Client: A tryptophan on a helix of plasmid stabilization protein sits in the site my nanobody is meant to cover.

The target sequence is: MEKDRFNEKFVCLSQENLKAEILSIEKHIPLFKNDIKKIKDKNILLRILWVMFEIEDDYTKGAMKKSDLRGIRTYKFYIDTIYYRLAYYAVEDKKDISIVFLSIEKREDIYDKLKIYFSKKKTLLKEIKKYGL

The starting nanobody is: EVQLVESGGGLVQAGESLRLSCAASGSISDVKLTGWYRQPPGKQREGVAAIILGRYAMYAESVKGRFAISKANAKNTVYLQMNSLRPEDTAVYYCKVYKDSDRYWGQGTQVTVSS

Folding the sequences together gives this model.
Amino acid sequence: MEKDRFNEKFVCLSQENLKAEILSIEKHIPLFKNDIKKIKDKNILLRILWVMFEIEDDYTKGAMKKSDLRGIRTYKFYIDTIYYRLAYYAVEDKKDISIVFLSIEKREDIYDKLKIYFSKKKTLLKEIKKYGL
Amino acid sequence: EVQLVESGGGLVQAGESLRLSCAASGSISDVKLTGWYRQPPGKQREGVAAIILGRYAMYAESVKGRFAISKANAKNTVYLQMNSLRPEDTAVYYCKVYKDSDRYWGQGTQVTVSS
């Protein structure tokens, strides 16, 4: 602990503190929060945090979805041999970019996951699209 | 507010090494991210290496084992040691700091690797 004198705020190695850092970066919905809470591996959490910073730098990195999920983007990345997808909604208004993180999933069917989730929460999706400024 | 100035870029041959430096005008000891990014010709800027939460070095898969990021807090400087350089490493390299919910970028330094 002696080597971490300047990092009381930023070098907390607990799983919980790392999750708190992830959830403090940008806006998110409860689905994303629940997905993050299920992840136990710190290396996965750290990679997700870095990916979130990269999406803030360039939200167009994620592929845009079609049909009833139009406007939602997913960014794919590997950790070791496991393939992850991070879903978010981004709205660009001239000077400002608003990003809302939606879900993180290693399953191939994140589209179906989001489709089911928003079929039960249509008001939330409408608000994200409208106020994602 | 932080100003960042990169240096150490240049023209080198494949297989050679290069060390980039990024001097910051203010403290970087308590930042959430310090990192190196690059923009290859005709491509989007991509992450190369980052120190996350002041402790964790993370690397793009394409540079793992060849590049090393480090930070000297007393000197407010971030380094990128680039070994075994390849032509595909040719890019403008940018330093980034995420401090106090703001992003700060340097002006970039050109690295060109010839075969």

How do they meet?

Consultant: Every structure and binding outcome here is a computed prediction, not a measurement. Numbering runs sequentially along each chain, without an antibody scheme.

That tryptophan, W50, forms a hydrophobic patch with target L46, L49 and F53. The binder covers it mainly with CDR2, helped by L33, Y37 and Y98. Binder K32 pairs with target E21, and binder K96 and R103 with target D57.

Client: What does D30N do in the binder's CDR1?

Consultant: It is predicted to be neutral. The aspartate only grazes target F10, and asparagine makes no lasting contact, so this charge seems to matter little. The starting sequence remains the working design.

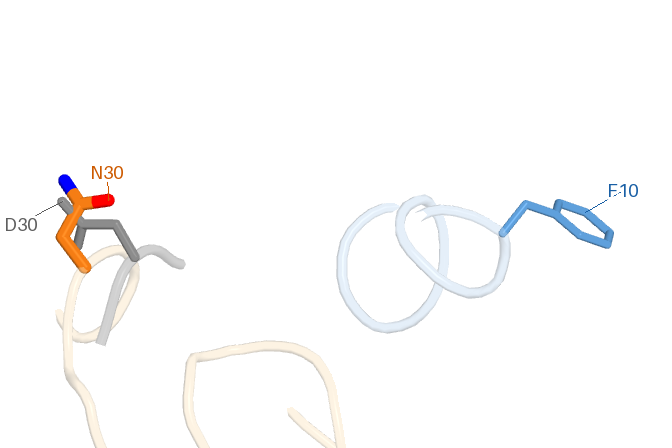
D30N beside target F10, with the old side chain gray, the new one orange and target residues blue. Here and below, any dashes link polar atoms that lie close in one sampled model; the text counts only contacts that most of the models share.

Client: And I52L, in CDR2?

Consultant: Predicted affinity rises. Isoleucine rests against target L49 and W50, while leucine also reaches L46 and F53. Moving the branch one carbon farther from the backbone probably fits this patch better. Elsewhere, binder L53 gains target L13, binder Y59 loses its backbone hydrogen bond to target R47, and binder R103 trades its bonds to target D57 and the E56 backbone for a salt bridge with E56. I52L is carried forward.

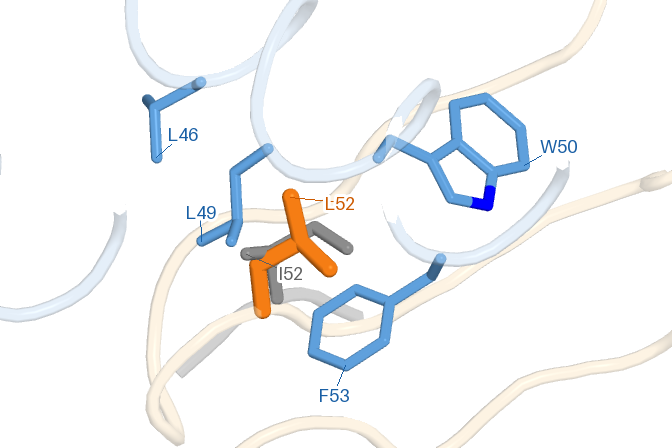
I52L among target L46, L49, W50 and F53.

Client: What about G54V in the same loop?

Consultant: It is predicted to be strongly deleterious. The glycine has no stable target contact, yet with valine the binder cannot be placed reliably. Contacts do not explain this; the loop may need a backbone shape that glycine adopts more easily.

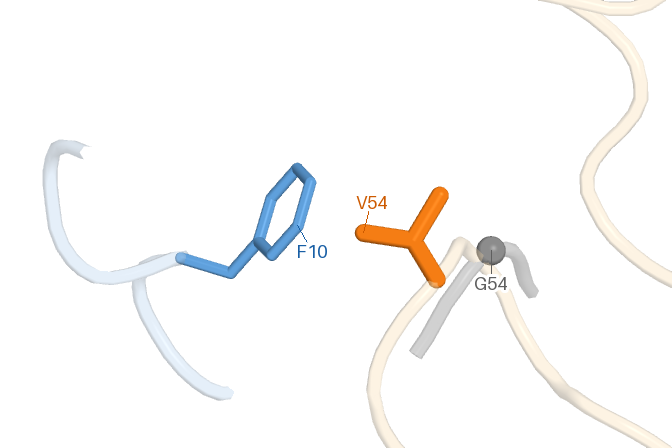
G54V laid onto the earlier design's pose, near target F10.

Client: How does its neighbor fare with R55G?

Consultant: Predicted affinity falls sharply. The arginine lies against target F10, whereas the glycine variant has no dependable binding pose. Added loop flexibility could be responsible, though this trial cannot separate that from the lost contact.

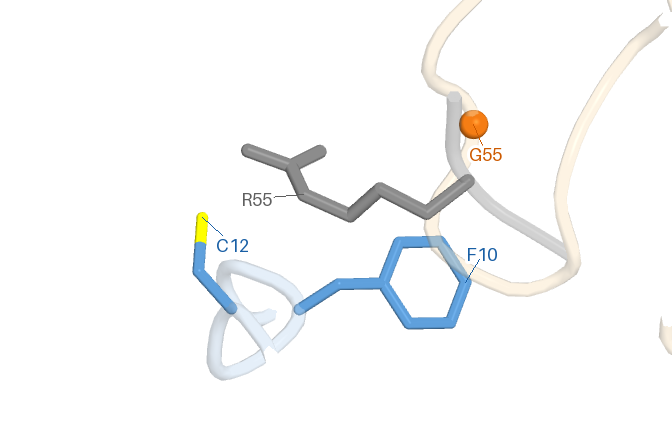
R55G laid onto the earlier design's pose, with target F10 and C12.

Client: What happens with Y56D, also in CDR2?

Consultant: This substitution is predicted to destabilize the complex greatly. Tyrosine hydrogen-bonds to the backbone of target L13 and leans on L46. With aspartate, no convincing arrangement emerges, plausibly because a short, charged side chain is costly to bury beside leucines.

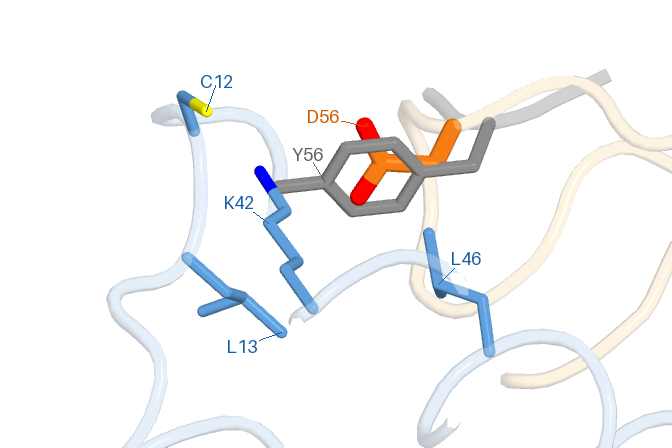
Y56D with target C12, L13, K42 and L46.

Client: And Y56H?

Consultant: Predicted affinity is lower than for the working design. Histidine keeps target L46 and touches C12, while binder R55 gains target L13. The hydrogen bond to the L13 backbone disappears, however, and the new contacts apparently do not make up for it.

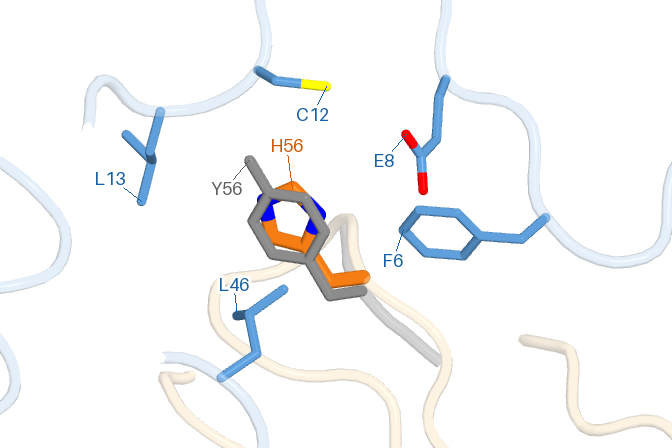
Y56H near target C12, L13 and L46.

Client: What does Y56A give?

Consultant: It is predicted to be deleterious. Alanine still meets target L46 but lacks the ring and the bond to L13, which probably accounts for the cost. Binder R55 again picks up target L13, and binder R103 switches its salt bridge from target E56 to D57. Tyrosine stays.

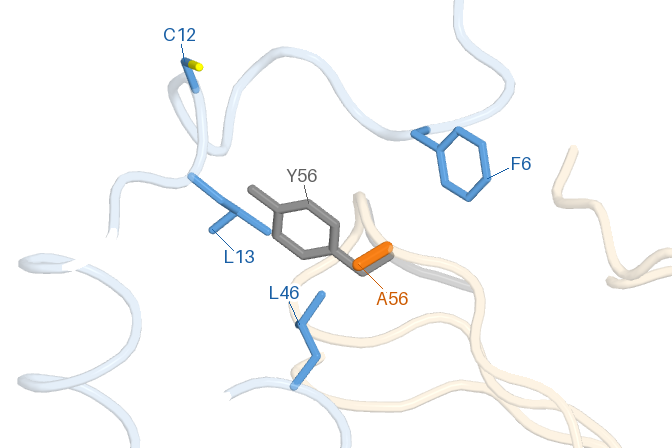
Y56A with target F6, C12, L13 and L46.

Client: How about L53N, earlier in CDR2?

Consultant: Predicted affinity is far lower. The leucine nestles against target L13, E21 and L49, and the asparagine variant cannot be positioned with confidence. A polar amide is probably a poor partner for those target leucines.

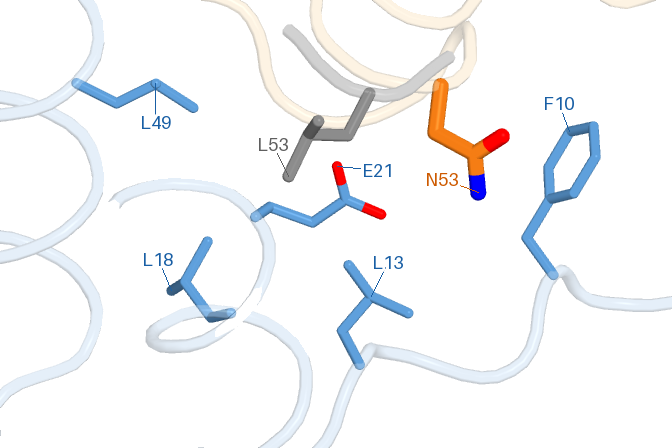
L53N laid onto the earlier design's pose, near target L13, L18, E21 and L49.

Client: What does R103D do in CDR3?

Consultant: It is predicted to destabilize the complex severely. Arginine forms a salt bridge with target E56, while aspartate finds no steady partner. The binder shifts, and its L53 loses target L13. Repulsion from the acidic target pair E56 and D57 is a likely cause.

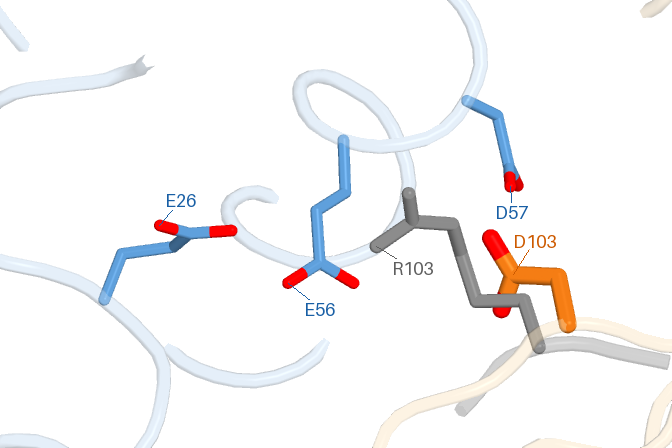
R103D with target E26, E56 and D57.

Client: Back in CDR2, what about L53K?

Consultant: Predicted affinity falls steeply. In place of leucine's contacts with target L13, E21 and L49, there is no trustworthy pose. Lysine could in principle pair with E21, but together with the asparagine result, this suggests that the position needs a hydrophobic side chain.

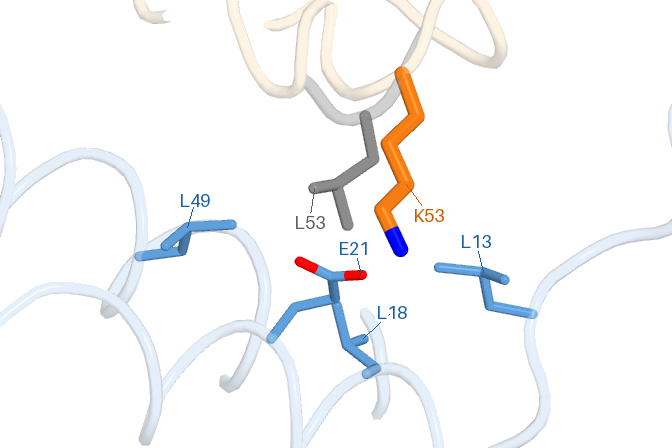
L53K laid onto the earlier design's pose, among target L13, L18, E21 and L49.

Client: And Y56R?

Consultant: That is predicted to be highly deleterious. Tyrosine's bond to the target L13 backbone and its contact with L46 give way to an uncertain placement of the whole binder. Both charges fare worse here than histidine or alanine, so this spot appears to disfavor charge.

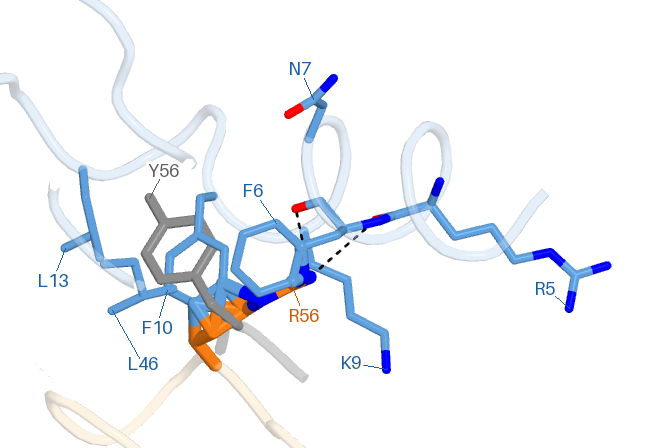
Y56R near target F6, F10, L13 and L46.

Client: What comes of M58V, farther along CDR2?

Consultant: It is predicted to be beneficial. Methionine spans target L46, R47 and W50, whereas valine touches only W50. Binder R103 exchanges its salt bridge with target E56 for one with D57, plus a hydrogen bond to the E56 backbone. Binder L53 and W105 lose target L13 and D57 respectively, and binder E61 approaches the like-charged target D80.

These contacts do not readily explain the gain; perhaps compact valine gives up less freedom on binding. The working design becomes I52L/M58V.

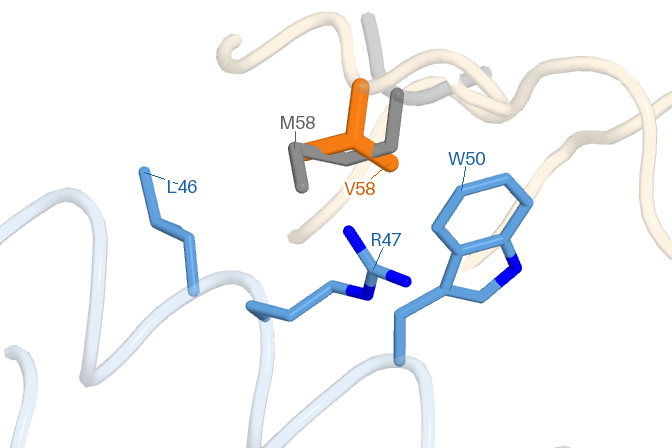
M58V beside target L46, R47 and W50.

Client: How does R55G behave on this background?

Consultant: Once more, predicted affinity is much lower. Here the arginine hydrogen-bonds to the backbone of target V11 and rests on L13. Glycine leaves the pose unresolved on both backgrounds, despite arginine's differing contacts, which hints at an effect on the loop itself.

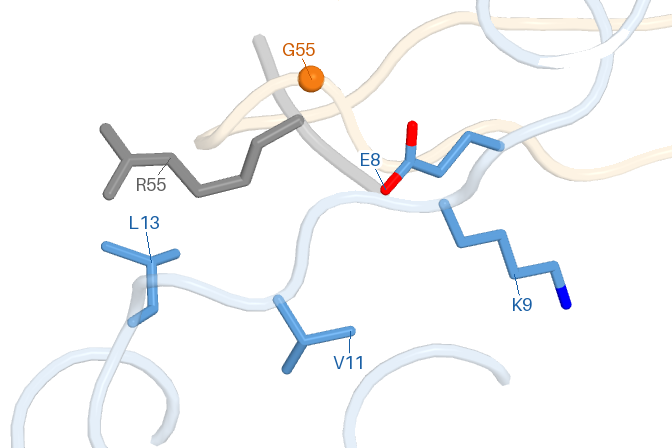
R55G with target E8, K9, V11 and L13.

Client: What about D102T in CDR3?

Consultant: Predicted affinity is essentially unchanged. Neither aspartate nor threonine holds a contact with the target, so removing this charge seems to offer little. The substitution is not kept.

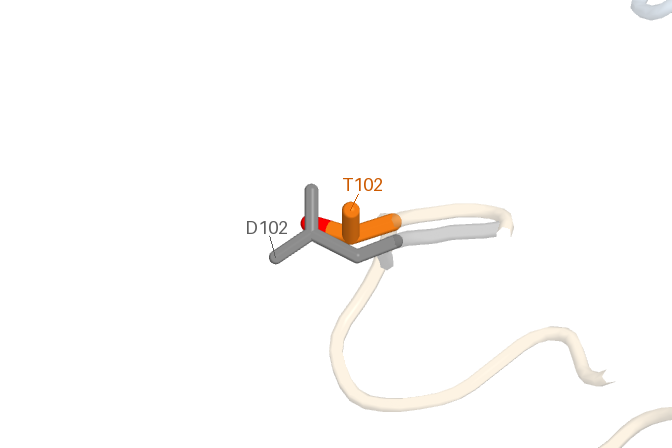
D102T, with no target residue close enough to be drawn.

Client: And Y56F in CDR2?

Consultant: It is predicted to destabilize the complex. Phenylalanine preserves the contacts that tyrosine now makes with target L13 and L46, but loses the hydrogen bond to the L13 backbone. Since only the hydroxyl is removed, that bond appears to contribute in its own right.

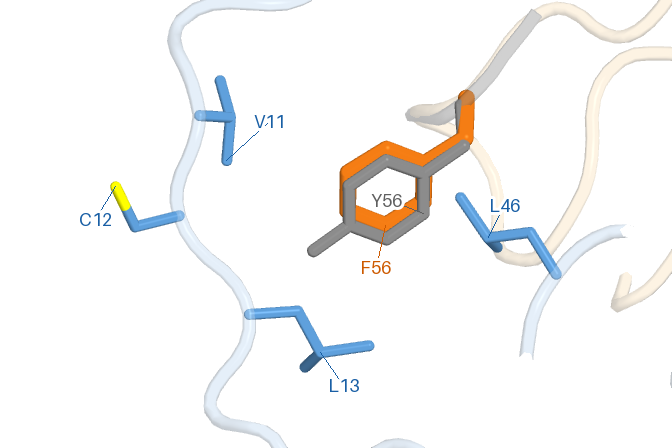
Y56F with target V11, C12, L13 and L46.

Client: What does the reversion L52I do?

Consultant: Predicted affinity falls a long way. Isoleucine retains target L49 and W50 but gives up L46 and F53. Binder L53 regains target L13, and binder R45 and R55 add backbone-involving hydrogen bonds with target K61 and F10 respectively. These apparently cannot replace leucine's fuller coverage of the patch.

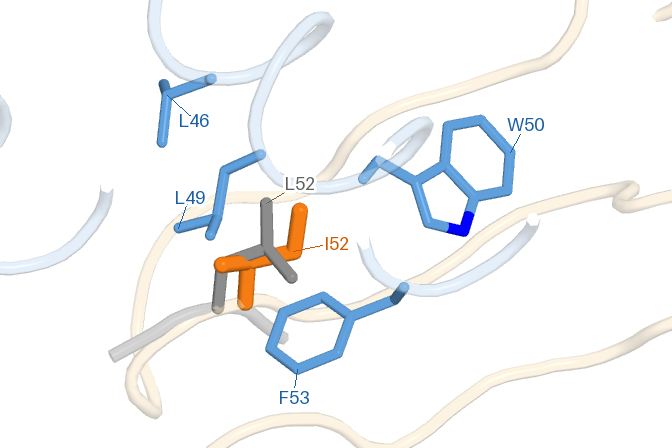
L52I among target L46, L49, W50 and F53.

Client: And R55V?

Consultant: This one is predicted to be neutral. Arginine's bond to the target V11 backbone and its contact with L13 are lost, and valine merely brushes E8, F10 and V11. Binder E61 also no longer sits near target D80, which may offset the loss. Arginine's contacts thus look dispensable, and glycine's cost more likely reflects flexibility. The working design keeps R55.

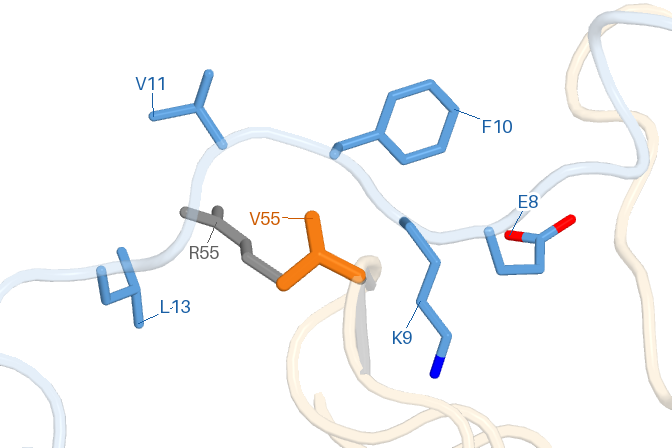
R55V near target E8, F10, V11 and L13.

Client: Which design is best overall?

Consultant: It is I52L/M58V. Its predicted affinity is far higher than that of the starting nanobody, although confidence in the modelled interface is only moderate.

Its sequence is: EVQLVESGGGLVQAGESLRLSCAASGSISDVKLTGWYRQPPGKQREGVAAILLGRYAVYAESVKGRFAISKANAKNTVYLQMNSLRPEDTAVYYCKVYKDSDRYWGQGTQVTVSS

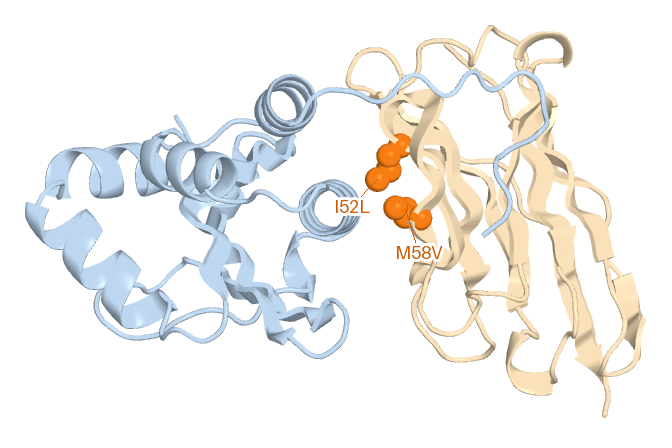
The whole final complex, with the target pale blue, the binder pale orange and the I52L/M58V side chains as orange spheres.

Client: So what does this target want from a binder?

Consultant: The predictions favor a close hydrophobic fit around target W50. In the binder, that means leucine over isoleucine at 52, valine over methionine at 58, and leucine at 53. At 56 they favor tyrosine, whose ring meets the target's leucines while its hydroxyl appears to bond to the backbone.

They also favor positive charge facing target E56 and D57, supplied by binder R103. Binder K32 and K96 add salt bridges, Y37 and A50 meet target W50, and L33 and Y98 meet target F53, though no trial tests those positions.

Binder positions 30 and 102 tolerate the substitutions tried, and 55 accepts valine. The predictions argue against a polar or charged residue at 53, charge at 56, an acid at 103, valine in place of glycine at 54, and glycine at 55.